# Editing an antibody Fv against an MmcQ/YjbR family protein

The target is an MmcQ/YjbR family DNA-binding protein from Alphaproteobacteria: MTRTDLIALYEAAIAASGKYPRKGKANPYTSANGHMFSQINKDDQLGIRLPKARQQDLLDSHGAGPFKSYGATMRDYVCLTEEMLGDPALITALLDEGFAFVSAMPPGGKK

The starting binder is an antibody Fv: VH: QVQLQQSGAELMKPGASVKISCKSTGYTFTSYDMEWIKQRPGHGLEWIGEIRIKNGDTNYNEKFKGKATFTADTSSNTAYMQLSSLTFEDSAVYYCAREAGTGTGGGMGYWGQGTSVTVSS VL: DIVMTQSPSSLSASLGGRVTITCKASQDVFGAVGWYQHRPGKGPRLLIHYGDNLQPGIPSRFSGGGSGRDYSFNISNLEPEDIATYYCLQYPDDKTFGGGTKLEIK

Modelled complex:
């Protein structure tokens, strides 16, 4: 999958939810409550920030492992596999879970 | 050892174009993005843009669109930046830098020695 | 466009001392800040990435921190080799350097 195809897939999944805008230019991301909860890294991978139980579930069910960006392993992020990217409804559901996860956190940063 | 060797200093006239080279050794050239940075005398560092060596995709700082053009030659492990329509404001030291890690970004981990461009009438 | 406001623009300190440099972003950058050293006659080098991650080979007397819009960089036990200009950089999208901090050691 090309980066262009991945970005198009990501934007479509975000639009299907309608709850949060896509931000960024070369490195697309989403955020809520002052926390980032999804992004496309420079390695053309999609990462979503999820609760630890969901991280384990997706590791067990899909082999989805840790996500790296900005030169670091991103805390609480799961790297979506190619199989997962073939399921647009799953992408939107996971994005919505990530949105809910960070929305329940204490507000991040100052605006 | 990662090394980036840039071409030598250039003395140019206004209106001309210049092409700066950045030859890479010690790593897989196609696995990393190459960054370009400008520093005018007495000024700070300024990001010009980047090229993804793997596929040639470019991302320019809006300020440098139309001024800078990035290319790469994977057979010689060399990245290039061309500056067009030179003015006095283009007089600077220009750096190439490789991103710190594959696909993750992390900033500009390895830098070339710099290429001085002087534009004078 | 994200502006990185770096403070101070210059500072002077004693050998063995400690200094702090700050950068404030015009919007949240989610920890994606790096710190660079530019010594006279040398190319710049990356010291710290993603807010507080030390590059391999960089001494632990360099440190970073912060979140949201507010980031800091510290050097302890100052050495003569630390005479340099230091820059912050944000990089989630368009990359923007701070204005720089010239460090002198007296």
């Amino acid at each position: 999958m090309t980066r262009t195809d991945l970005i198009a897939l990501y934007e479509a999944a975000i639009a299907a939810s309608g709850k949060y805008p896509r931000k960024g230019k070369a490195n697309p991301y989403t955020s809520a409550n002052g926390h980032m909860f999804s992004q496309i890294n420079k390695d053309d991978q999609l990462g979503i920030r999820l609760p630890k139980a969901r991280q384990q579930d997706l590791l067990d069910s899909h082999g989805a492992g840790p996500f790296k960006s900005y030169g670091a392993t991103m805390r609480d992020y799961v790297c979506l596999t190619e199989e997962m990217l073939g399921d647009p409804a799953l992408i939107t559901a996971l994005l919505d879970e990530g949105f809910a996860f960070v929305s329940a956190m204490p507000p991040g940063g100052k605006k | 050892q990662v090394q980036l060797q840039q071409s030598g200093a250039e003395l140019m006239k206004p209106g001309a174009s210049v092409k700066i080279s950045c030859k890479s050794t010690g790593y897989t050239f196609t696995s990393y993005d190459m960054e370009w940075i400008k520093q005018r005398p007495g000024h700070g560092l300024e990001w010009i843009g980047e090229i993804r060596i793997k596929n040639g995709d470019t991302n320019y700082n809006e300020k440098f669109k139309g001024k800078a053009t990035f290319t790469a030659d994977t057979s010689s492990n060399t990245a290039y930046m061309q500056l067009s329509s030179l003015t006095f404001e283009d007089s600077a030291v220009y750096y190439c830098a490789r991103e710190a890690g594959t696909g993750t970004g992390g900033g500009m981990g390895y830098w070339g020695q710099g290429t001085s461009v002087t534009v004078s009438s | 466009d994200i502006v990185m406001t770096q403070s101070p623009s210059s500072l002077s300190a004693s050998l063995g001392g400690r200094v702090t440099i700050t950068c404030k972003a015009s919007q949240d950058v989610f920890g994606a800040v790096g710190w660079y050293q530019h010594r006279p006659g040398k190319g710049p080098r990356l010291l710290i990435h993603y807010g507080d991650n030390l590059q391999p080979g960089i001494p632990s007397r360099f440190s970073g921190g912060g979140s949201g819009r507010d980031y800091s960089f510290n050097i302890s036990n100052l050495e003569p080799e630390d005479i340099a200009t230091y820059y912050c950089l944000q990089y989630p999208d368009d990359k923007t350097f701070g204005g720089g901090t010239k460090l002198e050691i007296k």

Binder residues are labelled VH or VL and numbered sequentially along each chain. Every structure here, and every gain, loss or tie, is a computational estimate rather than a measurement.

The site combines charged target residues, including K25, K42 and D44, with a loop bearing Y70 and a strand surface formed by Y29, S31, H35 and M36. VH faces K42 and D44, VL covers K25 and the strand surface, and both reach the Y70 loop.

## Trial 1: VH K54 to Y, VL P92 to Y

Changing K to Y at VH position 54 and P to Y at VL position 92 gives a variant that greatly underperforms the start in silico. Originally, VH K54 forms a salt bridge with target D44, and VL P92 rests against target Y70. The variant cannot be placed reliably, so its contacts are unknown. Lost charge pairing or crowding near Y70 could be responsible.

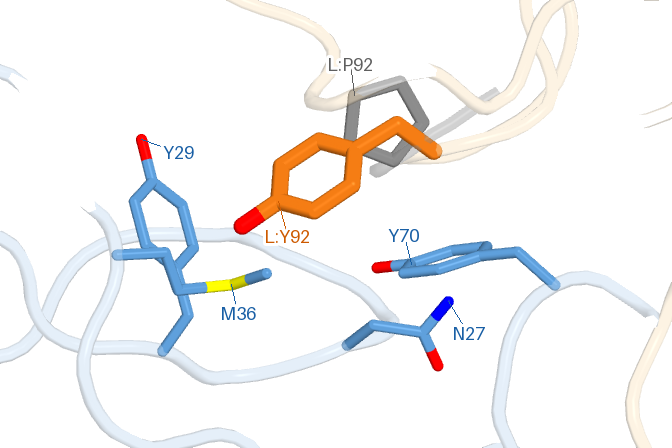
P to Y at VL position 92 near target Y29, M36 and Y70, with the old side chain gray, the new one orange and target residues blue. The close-ups each come from a single predicted structure, whose polar contacts are dashed; the discussion ignores those that don't recur across predictions.

## Trial 2: VL N53 to D

With N to D at VL position 53, the design underperforms the start by a wide margin. The asparagine only grazes target A72, yet the aspartate version has no dependable binding geometry. An added negative charge may be unwelcome here, but so faint a contact does not explain the loss.

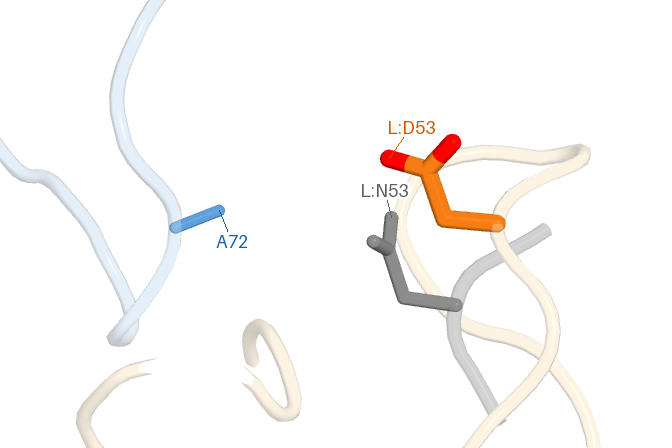
N to D at VL position 53, beside target A72.

## Trial 3: VL A32 to S, VL D93 to T

Pairing A to S at VL position 32 with D to T at VL position 93 underperforms badly in silico. VL A32 sits against target Y70, while VL D93 hydrogen-bonds to the backbone of target K25 and A26. No trustworthy complex emerges after the edits. Serine may be too polar beside the ring, or threonine a poor substitute for the carboxylate.

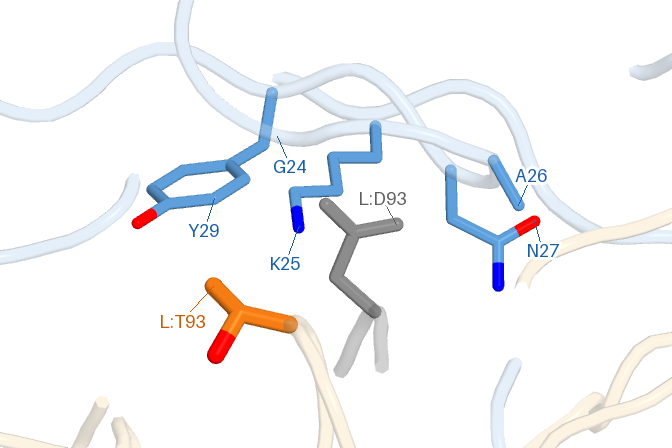
D to T at VL position 93, with target G24 through N27 and Y29.

## Trial 4: VH R52 to Q, VH T104 to Y

Next come R to Q at VH position 52 and T to Y at VH position 104, which together sharply underperform the start. VH R52 lies against target K42, near the like-charged R3. VH T104 touches target K68 and makes backbone hydrogen bonds with Y70 and G71. The new arrangement is uncertain. A bulky tyrosine might disrupt that backbone pairing, though losing arginine could also matter.

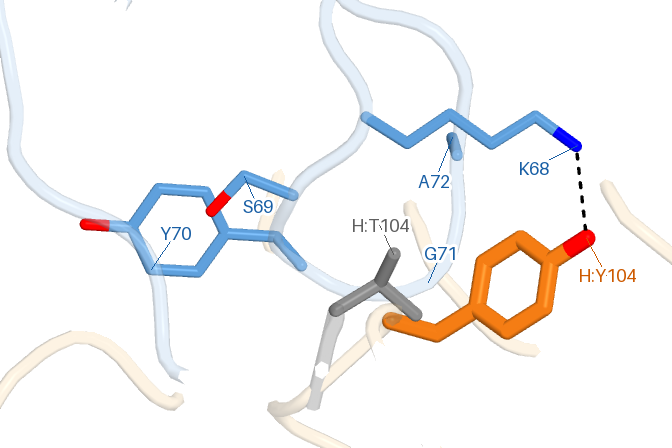
T to Y at VH position 104, along target K68 through A72.

## Trial 5: VL F30 to V

A single edit, F to V at VL position 30, heavily underperforms in silico. The phenylalanine spreads across target Y29, S31, H35 and M36, and with valine the Fv finds no convincing placement. The short, branched side chain probably cannot cover the surface that the ring spans.

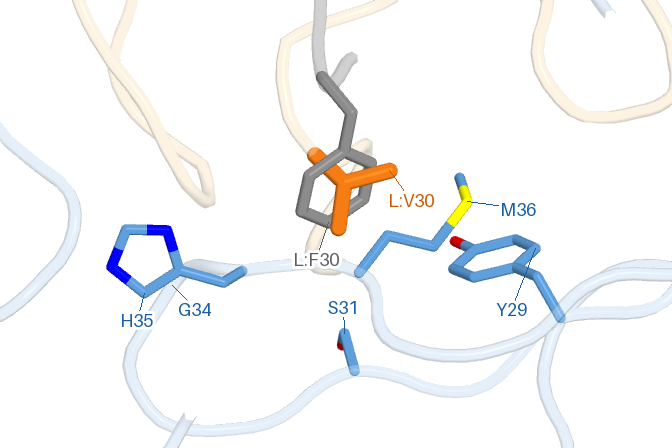
F to V at VL position 30, facing target Y29, S31, H35 and M36.

## Trial 6: VH R52 to Q, VH G106 to M

Combining R to Q at VH position 52 with G to M at VH position 106 severely underperforms the start. The edits remove the arginine beside target K42 and add bulk where glycine skims target Y70 and G71. Either could be costly, and the modelled complex is too uncertain to show new contacts.

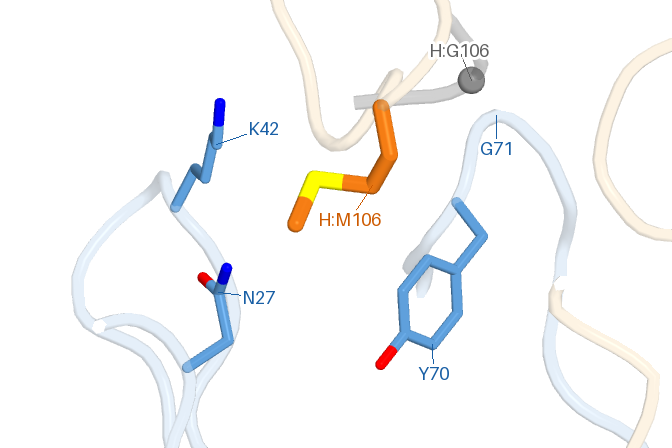
G to M at VH position 106, near target K42, Y70 and G71.

## Trial 7: VH R52 to K, VH I53 to P

The variant with R to K at VH position 52 and I to P at VH position 53 roughly matches the start and is not kept. The lysine only brushes target K42, and VH position 53 has no lasting contact before or after. Elsewhere, VL D94 loses its packing and salt bridge with target K25, suggesting that this pairing is dispensable here.

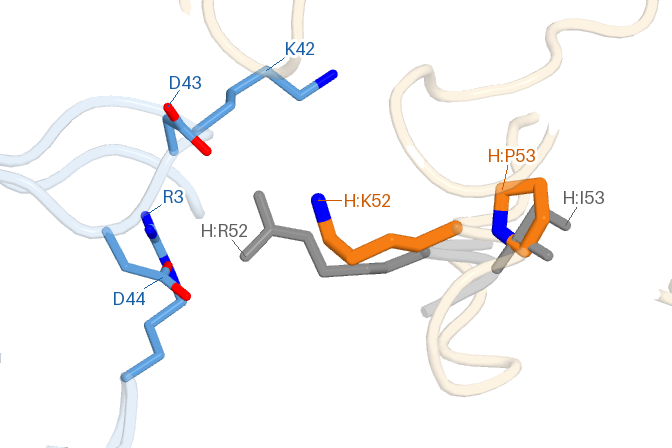
R to K at VH position 52 and I to P at VH position 53, with target R3, K42 and D44.

## Trial 8: VL D28 to H

Swapping D to H at VL position 28 leaves computed performance about level, so the start remains the best design so far. Both residues make only glancing contact with target G34, G108 and G109, which fits a tolerant position on the rim.

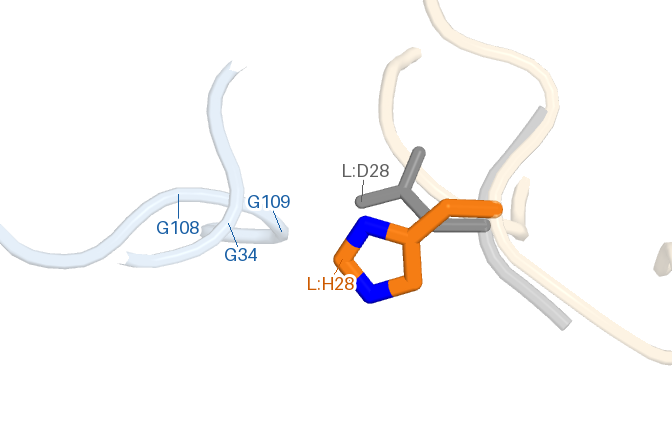
D to H at VL position 28, near target G34, G108 and G109.

## Trial 9: VL P92 to A, VL D93 to Y

Together, P to A at VL position 92 and D to Y at VL position 93 underperform in silico. Alanine still meets target Y70. The tyrosine packs against and hydrogen-bonds to target Y29, but the aspartate's bonds to the K25 and A26 backbone disappear. VL F30 also loses target H35, VL H49 its hydrogen bond to target G71, and VL D94 its packing against target K25. The new contact apparently does not repay these losses.

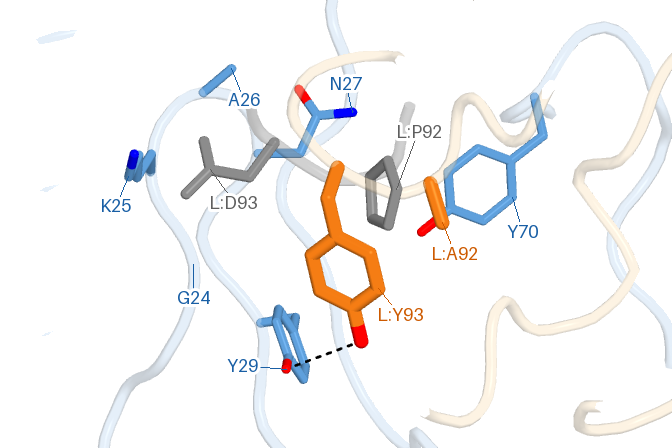
P to A at VL position 92 and D to Y at VL position 93, with target K25, A26, Y29 and Y70.

## Trial 10: VH G103 to V

Changing G to V at VH position 103 outperforms the start in silico and gives the best design so far. The glycine's backbone hydrogen-bonds to that of target K42 and D43, whereas valine holds no persistent contact, so these contacts do not explain the gain. One possibility is that the less flexible valine favors a useful shape of CDR-H3. The edit is carried forward.

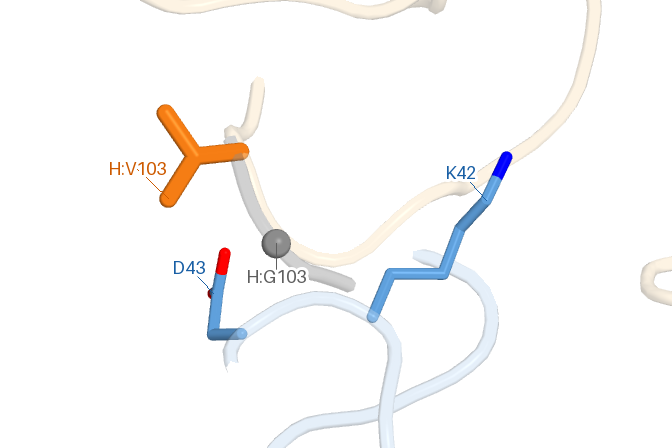
G to V at VH position 103, with target K42 and D43.

## Trial 11: VH G106 to D, VL G31 to D

Adding G to D at both VH position 106 and VL position 31 underperforms the best design so far. VH position 106 still skims target Y70 and G71, and VL position 31 still lacks a stable contact. VH T104 gains packing against target S69, while VL Y91 loses its hydrogen bond to the target Y70 backbone. The cost may therefore be indirect.

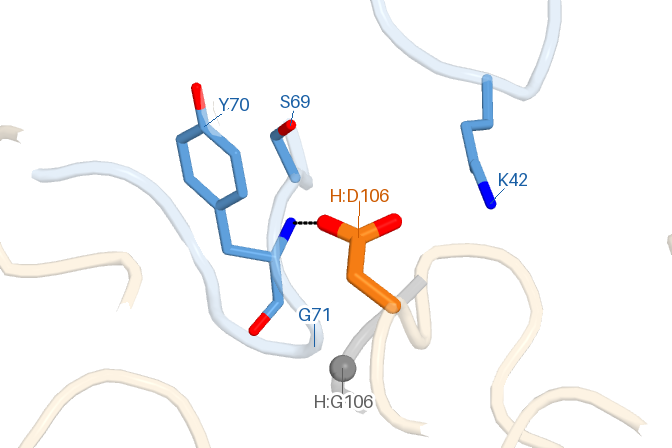
G to D at VH position 106, near target K42, S69, Y70 and G71.

## Trial 12: VH G105 to L, VL D93 to A

With G to L at VH position 105 and D to A at VL position 93, the design underperforms by a large margin. The glycine lightly touches target K42, Y70 and G71, where leucine may not fit. Alanine lacks the carboxylate that bonds to the backbone of target K25 and A26. Neither explanation can be checked, because the variant's placement is unreliable.

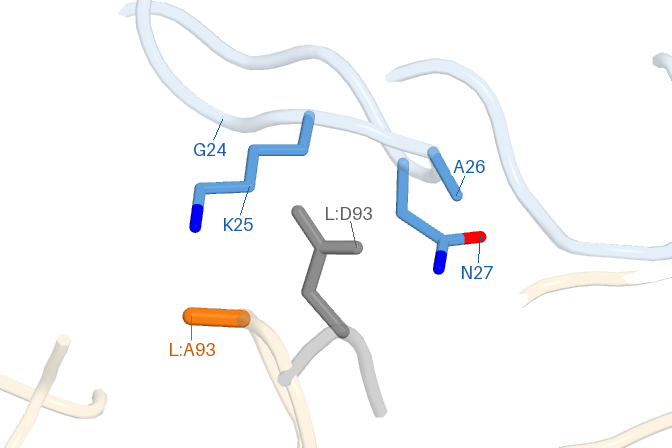
D to A at VL position 93 near target G24 through N27, with the variant overlaid on the earlier design's pose.

## Trial 13: VH R52 to Q, VL D94 to W

Editing R to Q at VH position 52 and D to W at VL position 94 greatly underperforms in silico. In the best design so far, VH R52 hydrogen-bonds to the target K42 backbone and forms a salt bridge with D44, while VL D94 pairs with target K25. Both replacements are uncharged, which may be why no well-defined complex results.

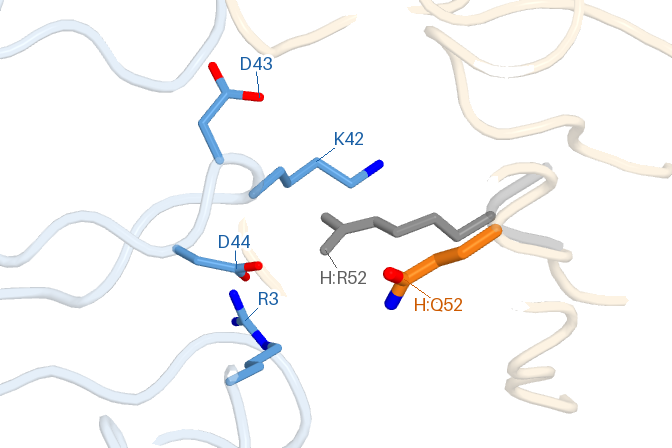
R to Q at VH position 52 near target R3, K42 and D44, with the variant overlaid on the earlier design's pose.

## Trial 14: VH R52 to K

On its own, R to K at VH position 52 about ties the best design so far, and arginine stays. Lysine keeps the hydrogen bond to the target K42 backbone. It gives up the salt bridge with target D44 but also avoids the positive R3, and these effects may offset each other.

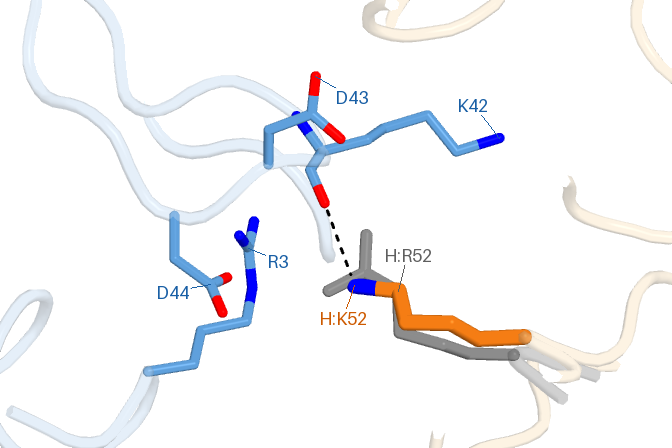
R to K at VH position 52, with target R3, K42 and D44.

## Trial 15: VH G106 to D, VL P92 to L

The combination of G to D at VH position 106 and P to L at VL position 92 strongly outperforms the best design so far in silico, and both edits are kept. Where proline touched target Y70, leucine packs against target Y29 and hydrogen-bonds to Y70 through its own backbone. The VL D93 backbone gains a bond to target N27, and VH N59 now meets target A26. VH D106, like the glycine, only grazes target Y70 and G71.

The contacts suggest that leucine supplies hydrophobic reach and frees the backbone from proline's ring. Neither edit is tested alone, however, so the gain belongs to the pair.

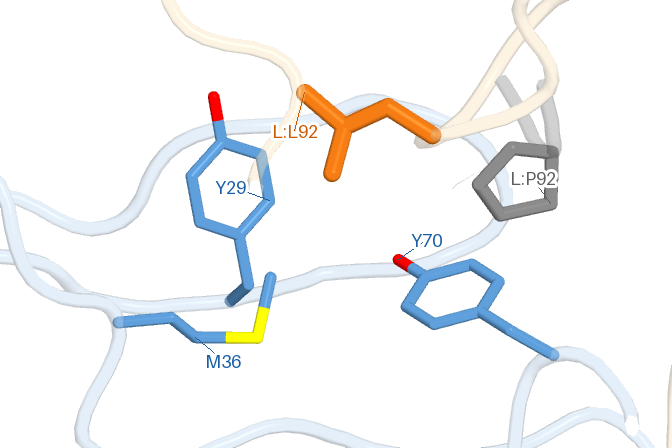
P to L at VL position 92 near target Y29, M36 and Y70, with the old binder overlaid on the new pose.

## What this target wants from a binder

The best design overall is: VH: QVQLQQSGAELMKPGASVKISCKSTGYTFTSYDMEWIKQRPGHGLEWIGEIRIKNGDTNYNEKFKGKATFTADTSSNTAYMQLSSLTFEDSAVYYCAREAGTVTGDGMGYWGQGTSVTVSS VL: DIVMTQSPSSLSASLGGRVTITCKASQDVFGAVGWYQHRPGKGPRLLIHYGDNLQPGIPSRFSGGGSGRDYSFNISNLEPEDIATYYCLQYLDDKTFGGGTKLEIK

It carries VH V103, VH D106 and VL L92, far outperforms the start in silico, and has a confidently predicted interface. In this complex, VH V103 does reach the target, resting against K68, G71 and A72.

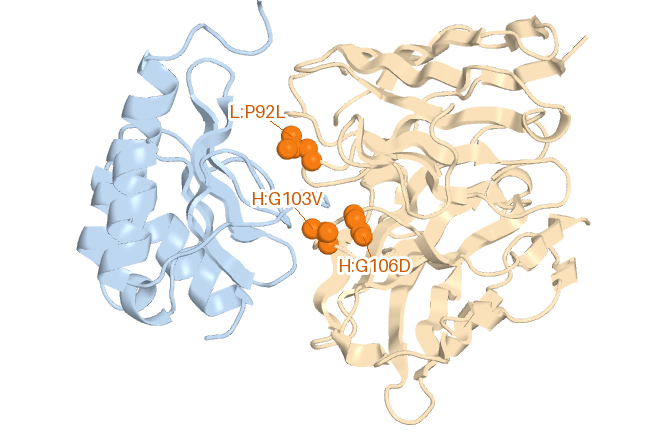
The whole final complex, with the target pale blue, the binder pale orange and side chains that differ from the start as orange spheres.

The predictions favor aromatic and hydrophobic cover from VL: F30 across the strand surface, L92 against target Y29, and A32, Y50 and Y91 around target Y70. In VH, they favor valine at position 103, with T104 and G105 pairing backbone to backbone with the target's Y70 loop.

Complementary charges complete the modelled interface. VH D33, E35 and E50 surround target K42, VH R52 and K54 meet target D44, and VL D93 and D94 engage the target's K25 loop. Lysine does about as well as arginine at VH position 52.

The clearest edits to avoid, by these predictions, are valine at VL position 30 and aspartate at VL position 53. Glutamine at VH position 52 and replacements for VL D93 also deserve caution: they underperform whenever tried, though always alongside another edit.